The target is a carrier domain-containing protein from Amycolatopsis pithecellobii, possibly a single domain of it. Its binding site spans helices and loops, mixing acidic side chains with hydrophobic patches.

Target sequence: MVNQTKQISEADAIRSWLRQQISQHTDRSLDLLENDVPLSSYGMDSISAISLAVEIEERYGLELDTDTLWEYRTIDRLVQLLTTLTPA

Starting antibody Fv: VH: EVQLVQSGAEVKKPGSSVKVSCKASGYNITHNAIHWVRQAPGQSLEWIGYIHPLLGKTDYNQKFKNRATLTVDNPTNTAYMELSSLRSEDTAFYYCVNKRYSNYYWGQGTLVTVSS VL: DIQLTQSPSTLSASVGDRVTITCRASESPSDYGFPLDTWFQQKPGKAPKLLMYATSILASGVPSRFSGSGSGTEFTLTISSLQPDDFATYYCQQSYGFRRSFGQGTKVEVK

Structure prediction before any mutation:
Amino acid sequence: MVNQTKQISEADAIRSWLRQQISQHTDRSLDLLENDVPLSSYGMDSISAISLAVEIEERYGLELDTDTLWEYRTIDRLVQLLTTLTPA
Amino acid sequence: EVQLVQSGAEVKKPGSSVKVSCKASGYNITHNAIHWVRQAPGQSLEWIGYIHPLLGKTDYNQKFKNRATLTVDNPTNTAYMELSSLRSEDTAFYYCVNKRYSNYYWGQGTLVTVSS
Amino acid sequence: DIQLTQSPSTLSASVGDRVTITCRASESPSDYGFPLDTWFQQKPGKAPKLLMYATSILASGVPSRFSGSGSGTEFTLTISSLQPDDFATYYCQQSYGFRRSFGQGTKVEVK
């Protein structure tokens, strides 16, 4: 119960934060961001991708770069990655 | 002071294998992708493949997929590239390469010479 | 994998010349993610050195006479006024995920 509740809360917090950053970088409202759509489909350019990678590292301590963003590419996959790899 | 130090030059016969080491200092080698790139003398750069231990991902240029093997030994902070069934056209400098943030860190290169 | 073709393969130039090197991809990397064009400079007997990343951002310590641009399948590296230190071979690189492709190189040599 407690561990499952903690994991769901962590994933929701990561998703909410990620969606806010992507909304800013793509100039799209939150309700237009789909969790299973590649970030490149929203017109994210290289500078925005580098900025997002820096923001993720500053917040979660995981050295993540544009290679990882391309490989995982969607909000859902990035949330799964960050939930799995982020220390408590 | 990120540093990648590779093993020394090797002379090999056709049909044998070579294993080049790449020891990292100044960071934990398991936390980033380690790429391997080769360059025959006077020729272009050629990407061999990568290994990312933390993400559990490894992949190869199709040209090398059946002959190259990339591994990492966590306790020694060392990456390895093994190339089997060597031919004379495998004579090249072999580099390990790590990208941290926007910077690229290259090993000093290992000359592998394949001759009879 | 995406094939990169640089042009020209060899370029003879004099100090002060404007030099332009083109890198063309066989397909657009934007269909697969974030297109990242990277340029390396290499001098004989040395490992490549990062010159430029993210298409147009200079690496630390790279002089402002270097610039980059491009989109889709075509990217350029420009040296506005060639200096003696710039005679070298230049490689473009594309990244798509963790995979890499390199151009065949452009040797810039003294005229």

All structures and binding effects described here are computed predictions, not experimental measurements. Numbering is sequential along each chain; antibody residues are marked VH or VL, and unmarked residues belong to the target.

At the start, CDR-H3 faces the target's Glu57, Glu63 and Asp67, and CDR-H2 covers Tyr72, Leu81 and Leu85. CDR-L1 lies against Trp70, while CDR-L3 meets Asp67, Thr68 and Glu71.

## VL Phe34Lys and Ala54Leu

Combining VL Phe34Lys with VL Ala54Leu reduces predicted binding, so the starting design stays. In CDR-L1, the phenylalanine rests against Ser40, Met44 and Trp70, whereas lysine only grazes Ser46. The new CDR-L2 leucine reaches Ile50, and VL Asp31 gains a backbone hydrogen bond to Ser40. Losing the aromatic packing probably outweighs these gains, though the two mutations are not separated.

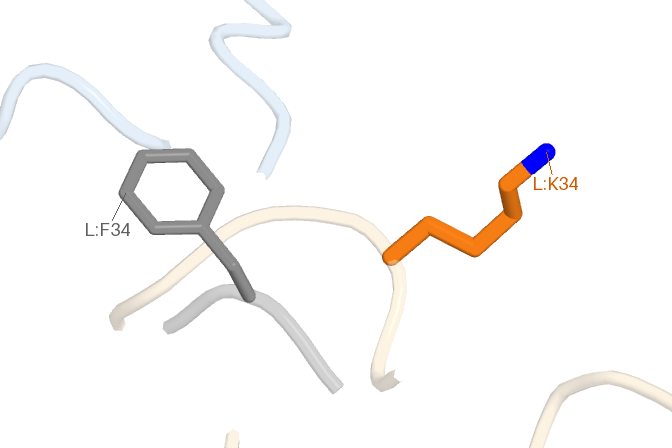
VL Phe34Lys is shown with the old binder laid onto the new pose, the old side chain gray and the new orange; target residues, blue in other close-ups, are too distant to appear. Here and below, any dashes link polar atoms that lie close in one sampled model; the discussion ignores those that don't recur across predictions.

## VL Tyr96Phe

VL Tyr96Phe is predicted to be tolerated, but is not kept. Neither ring makes a stable target contact from this CDR-L3 position, so the hydroxyl appears dispensable.

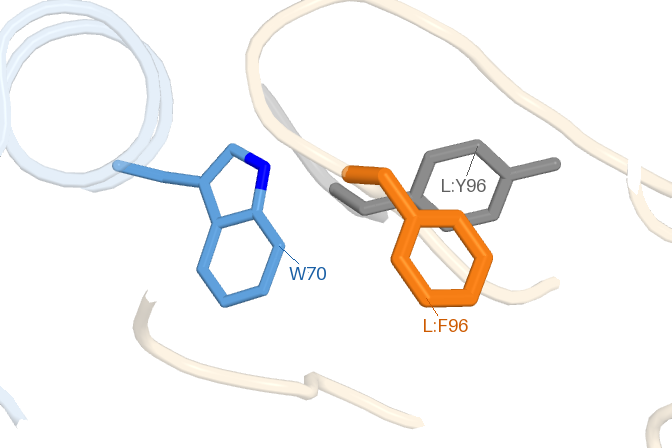
VL Tyr96Phe is shown with target Trp70.

## VH Lys99Glu

VH Lys99Glu scores far below the starting design and is dropped. The CDR-H3 lysine forms a salt bridge with Asp67, and the mutant cannot be placed reliably on the target. Swapping that attraction for repulsion between carboxylates is the likely cause.

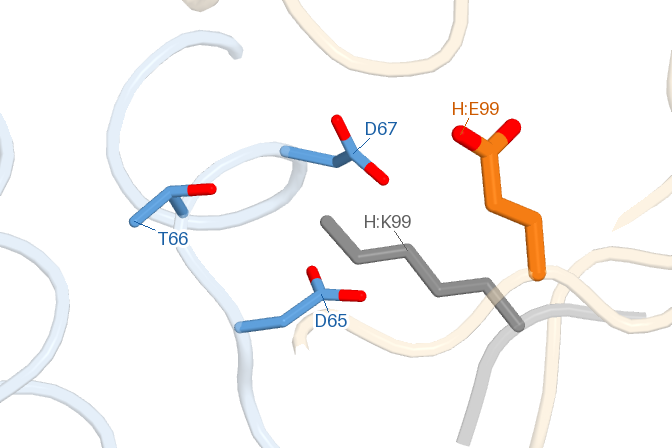
VH Lys99Glu is laid onto the earlier pose beside target Asp65, Thr66 and Asp67.

## VH Leu54Gln and VL Leu36Asp

With VH Leu54Gln and VL Leu36Asp, predicted binding is improved, and both carry forward. The CDR-H2 glutamine lies against Leu85 as leucine did. In CDR-L1, glancing contacts with Ser46 and Thr66 shrink to Ser46 alone. These contacts do not explain the gain, and neither mutation can be credited individually.

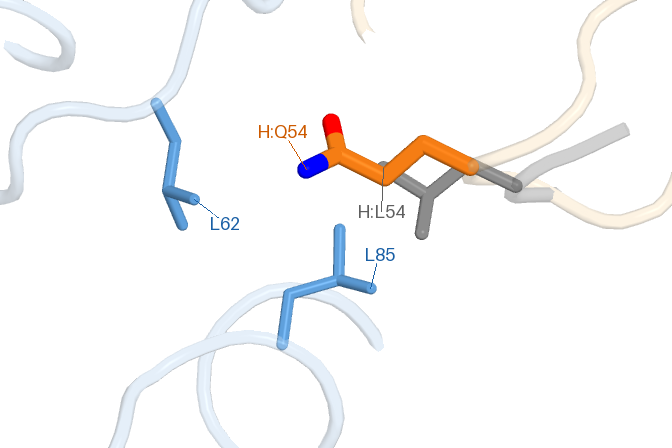
VH Leu54Gln is shown with target Leu62 and Leu85.

## VL Pro35Lys

VL Pro35Lys leaves predicted binding essentially unchanged, and proline stays. Either residue hydrogen-bonds to Ser46 through the CDR-L1 backbone, which may explain the tolerance, although neighbouring VL Phe34 loses its contact with Asp45.

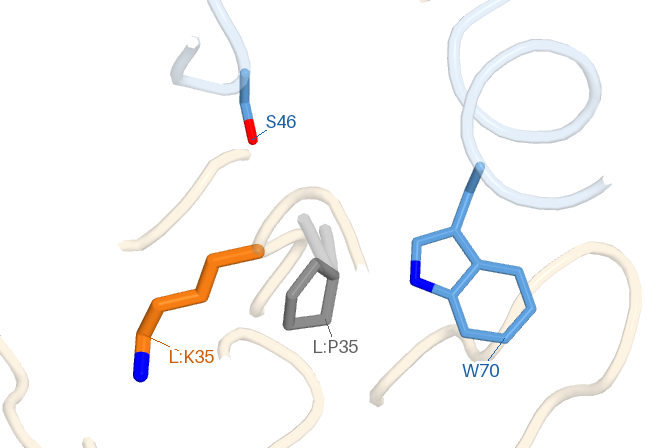
VL Pro35Lys is shown with target Ser46 and Trp70.

## VH Arg100Gly and VL Tyr32Phe

The mutant carrying VH Arg100Gly and VL Tyr32Phe scores below the best design so far and is set aside. Glycine removes a CDR-H3 salt bridge to Glu63 and may loosen the loop. The CDR-L1 ring moves from Arg73 to Trp70, adding a backbone hydrogen bond there, while VH Leu55 shifts from Leu81 to Tyr72. The missing arginine is a plausible cause, but its effect is not isolated.

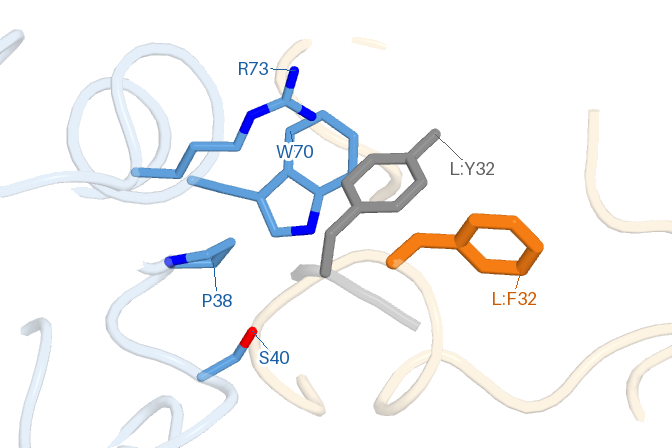
VL Tyr32Phe is shown with target Pro38, Ser40, Trp70 and Arg73.

## VL Tyr32Asp

VL Tyr32Asp scores about level with the best design so far and is not adopted. Packing against Arg73 gives way to a backbone hydrogen bond with Ser40, suggesting that this position can do without a ring.

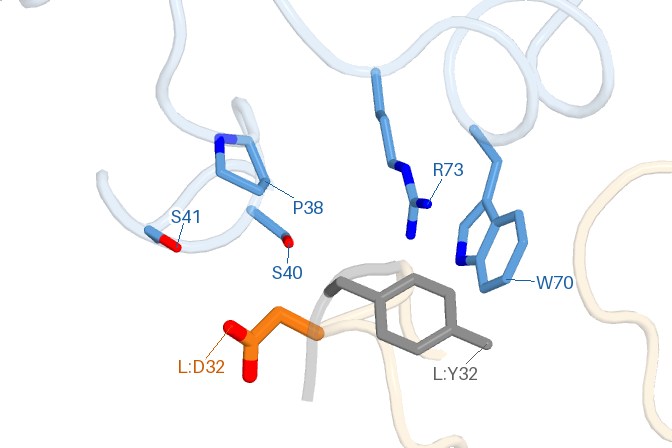
VL Tyr32Asp is shown with target Pro38, Ser40, Ser41, Trp70 and Arg73.

## VH Tyr101Leu

VH Tyr101Leu is predicted to be advantageous and is kept. The CDR-H3 tyrosine contacts Ala53, Val54 and Glu63 and hydrogen-bonds to Glu57; leucine retains only Val54. A smaller aliphatic side chain may fit this hydrophobic helix surface more easily, but the contacts alone do not account for the improvement.

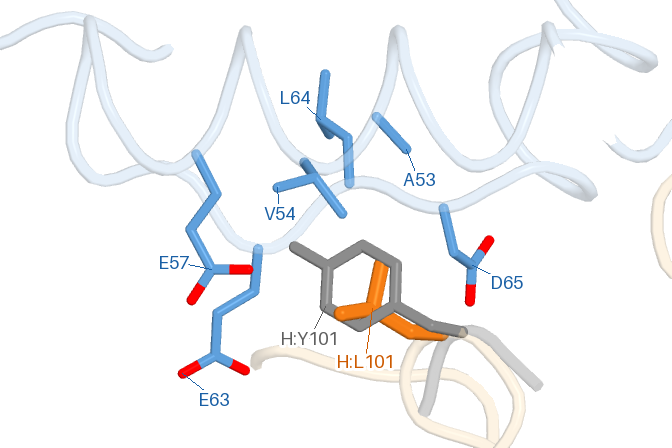
VH Tyr101Leu is shown with target residues including Ala53, Val54, Glu57 and Glu63.

## VL Tyr32Asp and Arg100Tyr

Pairing VL Tyr32Asp with VL Arg100Tyr leaves predicted binding about unchanged, and neither is retained. The aspartate replaces fleeting contacts with a salt bridge to Arg73, packing against Pro38 and a backbone hydrogen bond to Ser40. In CDR-L3, the salt bridge to Asp67 becomes a hydrogen bond. CDR-H3 gains contacts with Ala53, Thr66 and Asp67, but VH Lys57 loses its salt bridge to Glu71 and VH Leu55 leaves Leu81. The gains and losses may simply cancel.

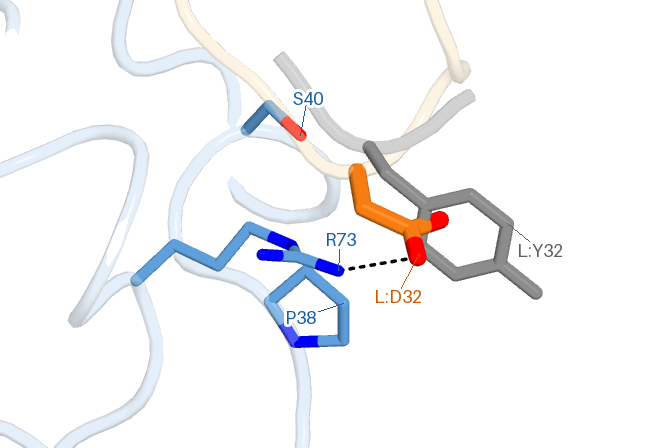
VL Tyr32Asp is shown with target Pro38, Ser40 and Arg73.

## VH Leu55Ile

VH Leu55Ile is predicted to be tolerated, without displacing the best design so far. Isoleucine keeps the CDR-H2 contact with Leu81 and adds Tyr72, while VL Tyr32 replaces VL Phe34 against Trp70. Either aliphatic isomer seems to suit this patch.

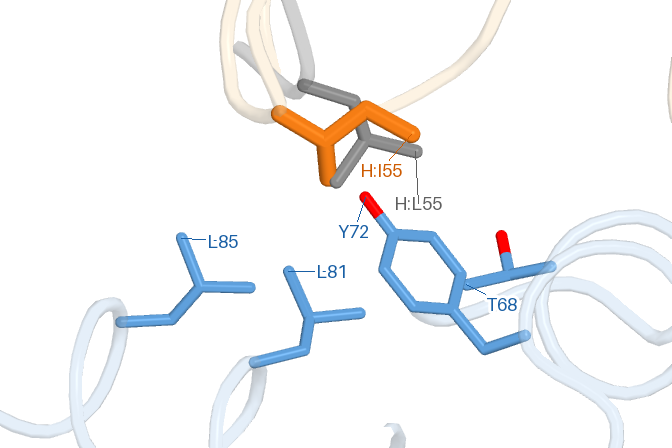
VH Leu55Ile is shown with target Thr68, Tyr72, Leu81 and Leu85.

## VH His31Asn

Predicted binding is effectively unchanged by VH His31Asn, so histidine remains. Both residues merely brush Glu63 from CDR-H1. VH Asn32 gains a hydrogen bond to Glu63 and VL Tyr32 settles against Trp70, with no evident benefit.

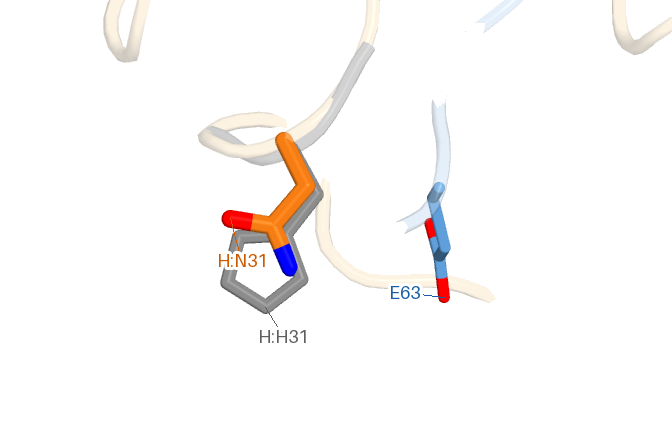
VH His31Asn is shown with target Glu63.

## VH Asn32Arg

VH Asn32Arg scores above the best design so far and carries forward. Asparagine hardly reaches Glu63 from CDR-H1, whereas the longer, positive arginine forms a salt bridge with it. VH Arg100 switches its own salt bridge from Glu63 to Asp65 and hydrogen-bonds to the backbone of Glu63 and Leu64. VH Leu101 loses Val54, but fuller pairing with this acidic loop probably more than compensates.

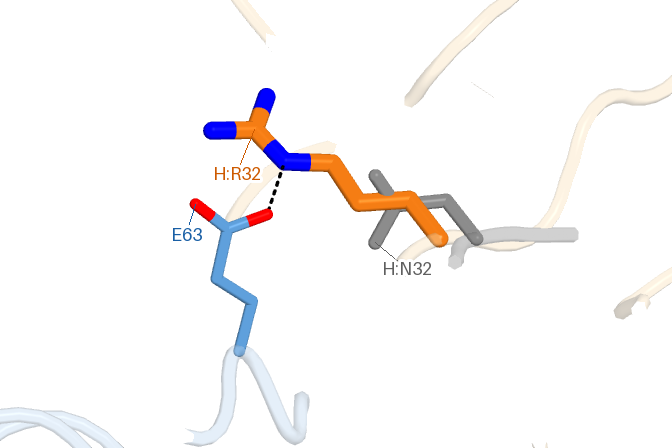
VH Asn32Arg is shown with target Glu63.

## VL Tyr53His

The framework mutation VL Tyr53His is predicted to be tolerated and is not taken further. Both rings only skim Ile50 at this stage, so there seems little to gain or lose.

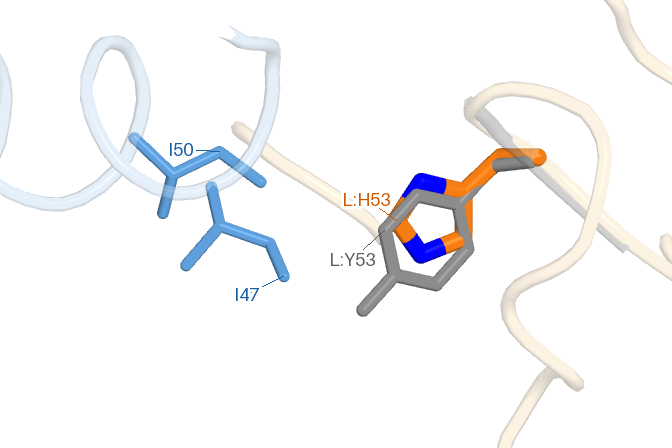
VL Tyr53His is shown with target Ile47 and Ile50.

## VL Asp37Met

VL Asp37Met improves predicted binding and joins the best design so far. Neither residue holds a steady contact with the target. Elsewhere in CDR-L1, however, VL Ser30 gains a backbone hydrogen bond to Ser40, VL Asp31 meets Pro38, and VL Tyr32 rests against Arg73. The effect looks indirect: replacing a charge with a hydrophobic side chain may reposition the loop.

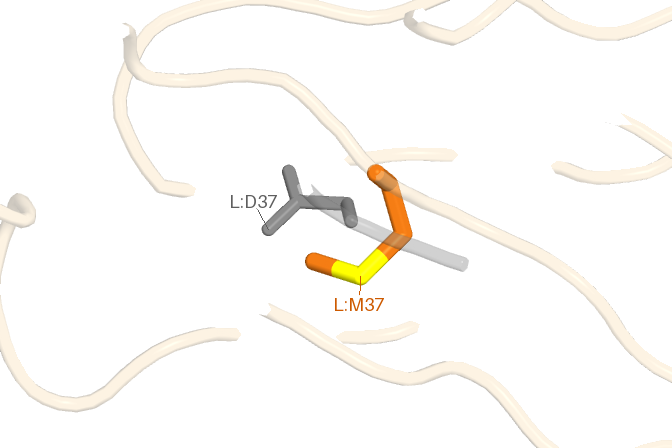
VL Asp37Met is shown with no target residue near enough to draw.

## VH Gln54Tyr and VL Phe34Asn

Together, VH Gln54Tyr and VL Phe34Asn are predicted to be damaging, and both are discarded. Tyrosine keeps Leu85 and adds Leu62, but asparagine makes only marginal contacts where phenylalanine packed against Asp45 and Trp70. VH Arg100 also loses its hydrogen bond to the Glu63 backbone. As with the lysine mutant, loss of the VL Phe34 ring is the suspect, although each case includes a second mutation.

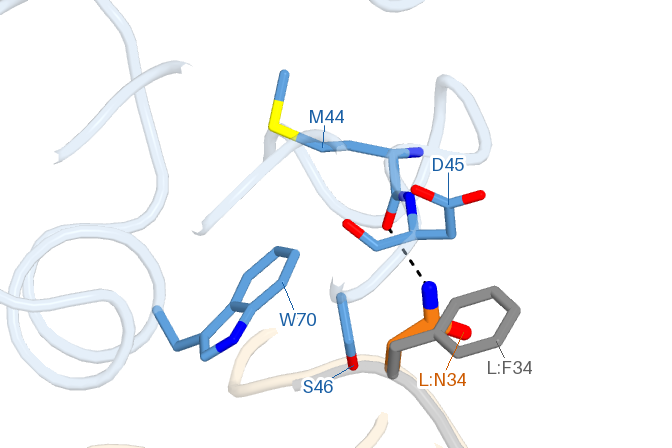
VL Phe34Asn is shown with target Met44, Asp45, Ser46 and Trp70.

## VL Gly33Phe

Predicted binding is reduced by VL Gly33Phe, so glycine stays. The new ring lies against Trp70, which glycine scarcely touches, but VL Ser30 loses its backbone hydrogen bond to Ser40. Glycine may permit a CDR-L1 conformation worth more than the added packing.

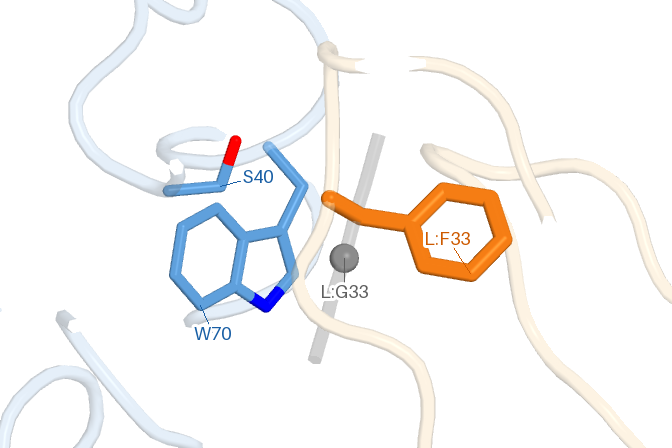
VL Gly33Phe is shown with target Ser40 and Trp70.

## VH Arg100Glu and VL Gly97Glu

VH Arg100Glu with VL Gly97Glu scores far below the best design so far and is rejected. Beforehand, the arginine forms a salt bridge with Glu57 and hydrogen-bonds to the backbone of Glu63 and Leu64, while the CDR-L3 glycine sits near Asp67, Trp70 and Glu71. The mutant has no dependable modelled pose. Both glutamates would face acidic surface, so repulsion from either could be responsible.

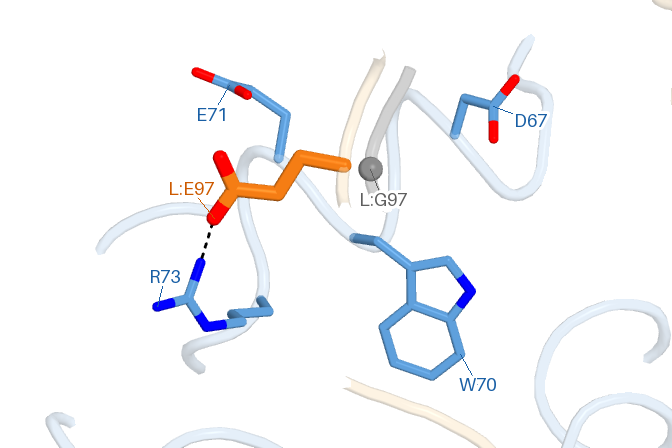
VL Gly97Glu is shown with target Asp67, Trp70, Glu71 and Arg73.

## The final design

The overall best carries VH Asn32Arg, VH Leu54Gln, VH Tyr101Leu, VL Leu36Asp and VL Asp37Met. Its predicted binding is greatly improved over the start, and its interface is modelled with confidence.

Final sequence: VH: EVQLVQSGAEVKKPGSSVKVSCKASGYNITHRAIHWVRQAPGQSLEWIGYIHPQLGKTDYNQKFKNRATLTVDNPTNTAYMELSSLRSEDTAFYYCVNKRLSNYYWGQGTLVTVSS VL: DIQLTQSPSTLSASVGDRVTITCRASESPSDYGFPDMTWFQQKPGKAPKLLMYATSILASGVPSRFSGSGSGTEFTLTISSLQPDDFATYYCQQSYGFRRSFGQGTKVEVK

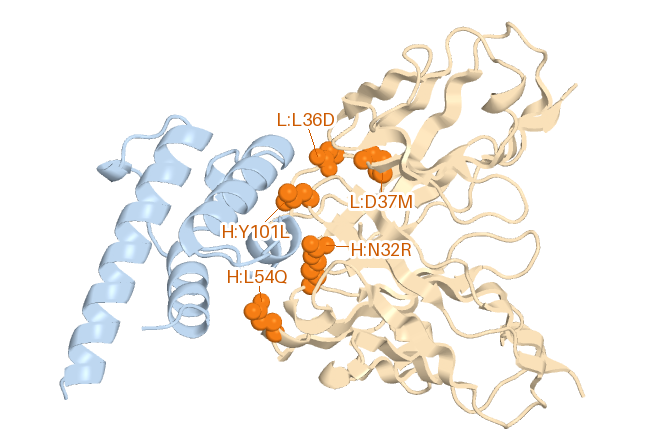
The final complex is shown with the target pale blue, the binder pale orange and side chains that differ from the start as orange spheres.

## What this target wants

The predictions favor positive side chains along the target's acidic stretch. VH Lys99 pairs with Asp65 and Asp67, VH Arg32 with Glu63, and VH Arg100 with Glu57. VH Lys57 and VL Arg100 add salt bridges to Glu71 and Asp67 respectively, though these appear exchangeable for other contacts.

Around those charges, the models favor hydrophobic packing: leucine at VH 101 against Ile50, leucine or isoleucine at VH 55 against Leu81, and probably an aromatic ring at VL 34 beside Trp70. VL Phe98 covers Asp67, Thr68 and Glu71, but is never varied. CDR-L1 also seems to depend on its shape, faring better with glycine at VL 33 and methionine at VL 37.

Above all, the predictions argue against putting acidic side chains opposite the stretch from Glu57 to Glu71, most clearly at VH 99. They also disfavor bulk at VL 33 and, less certainly, polar replacements for VL Phe34.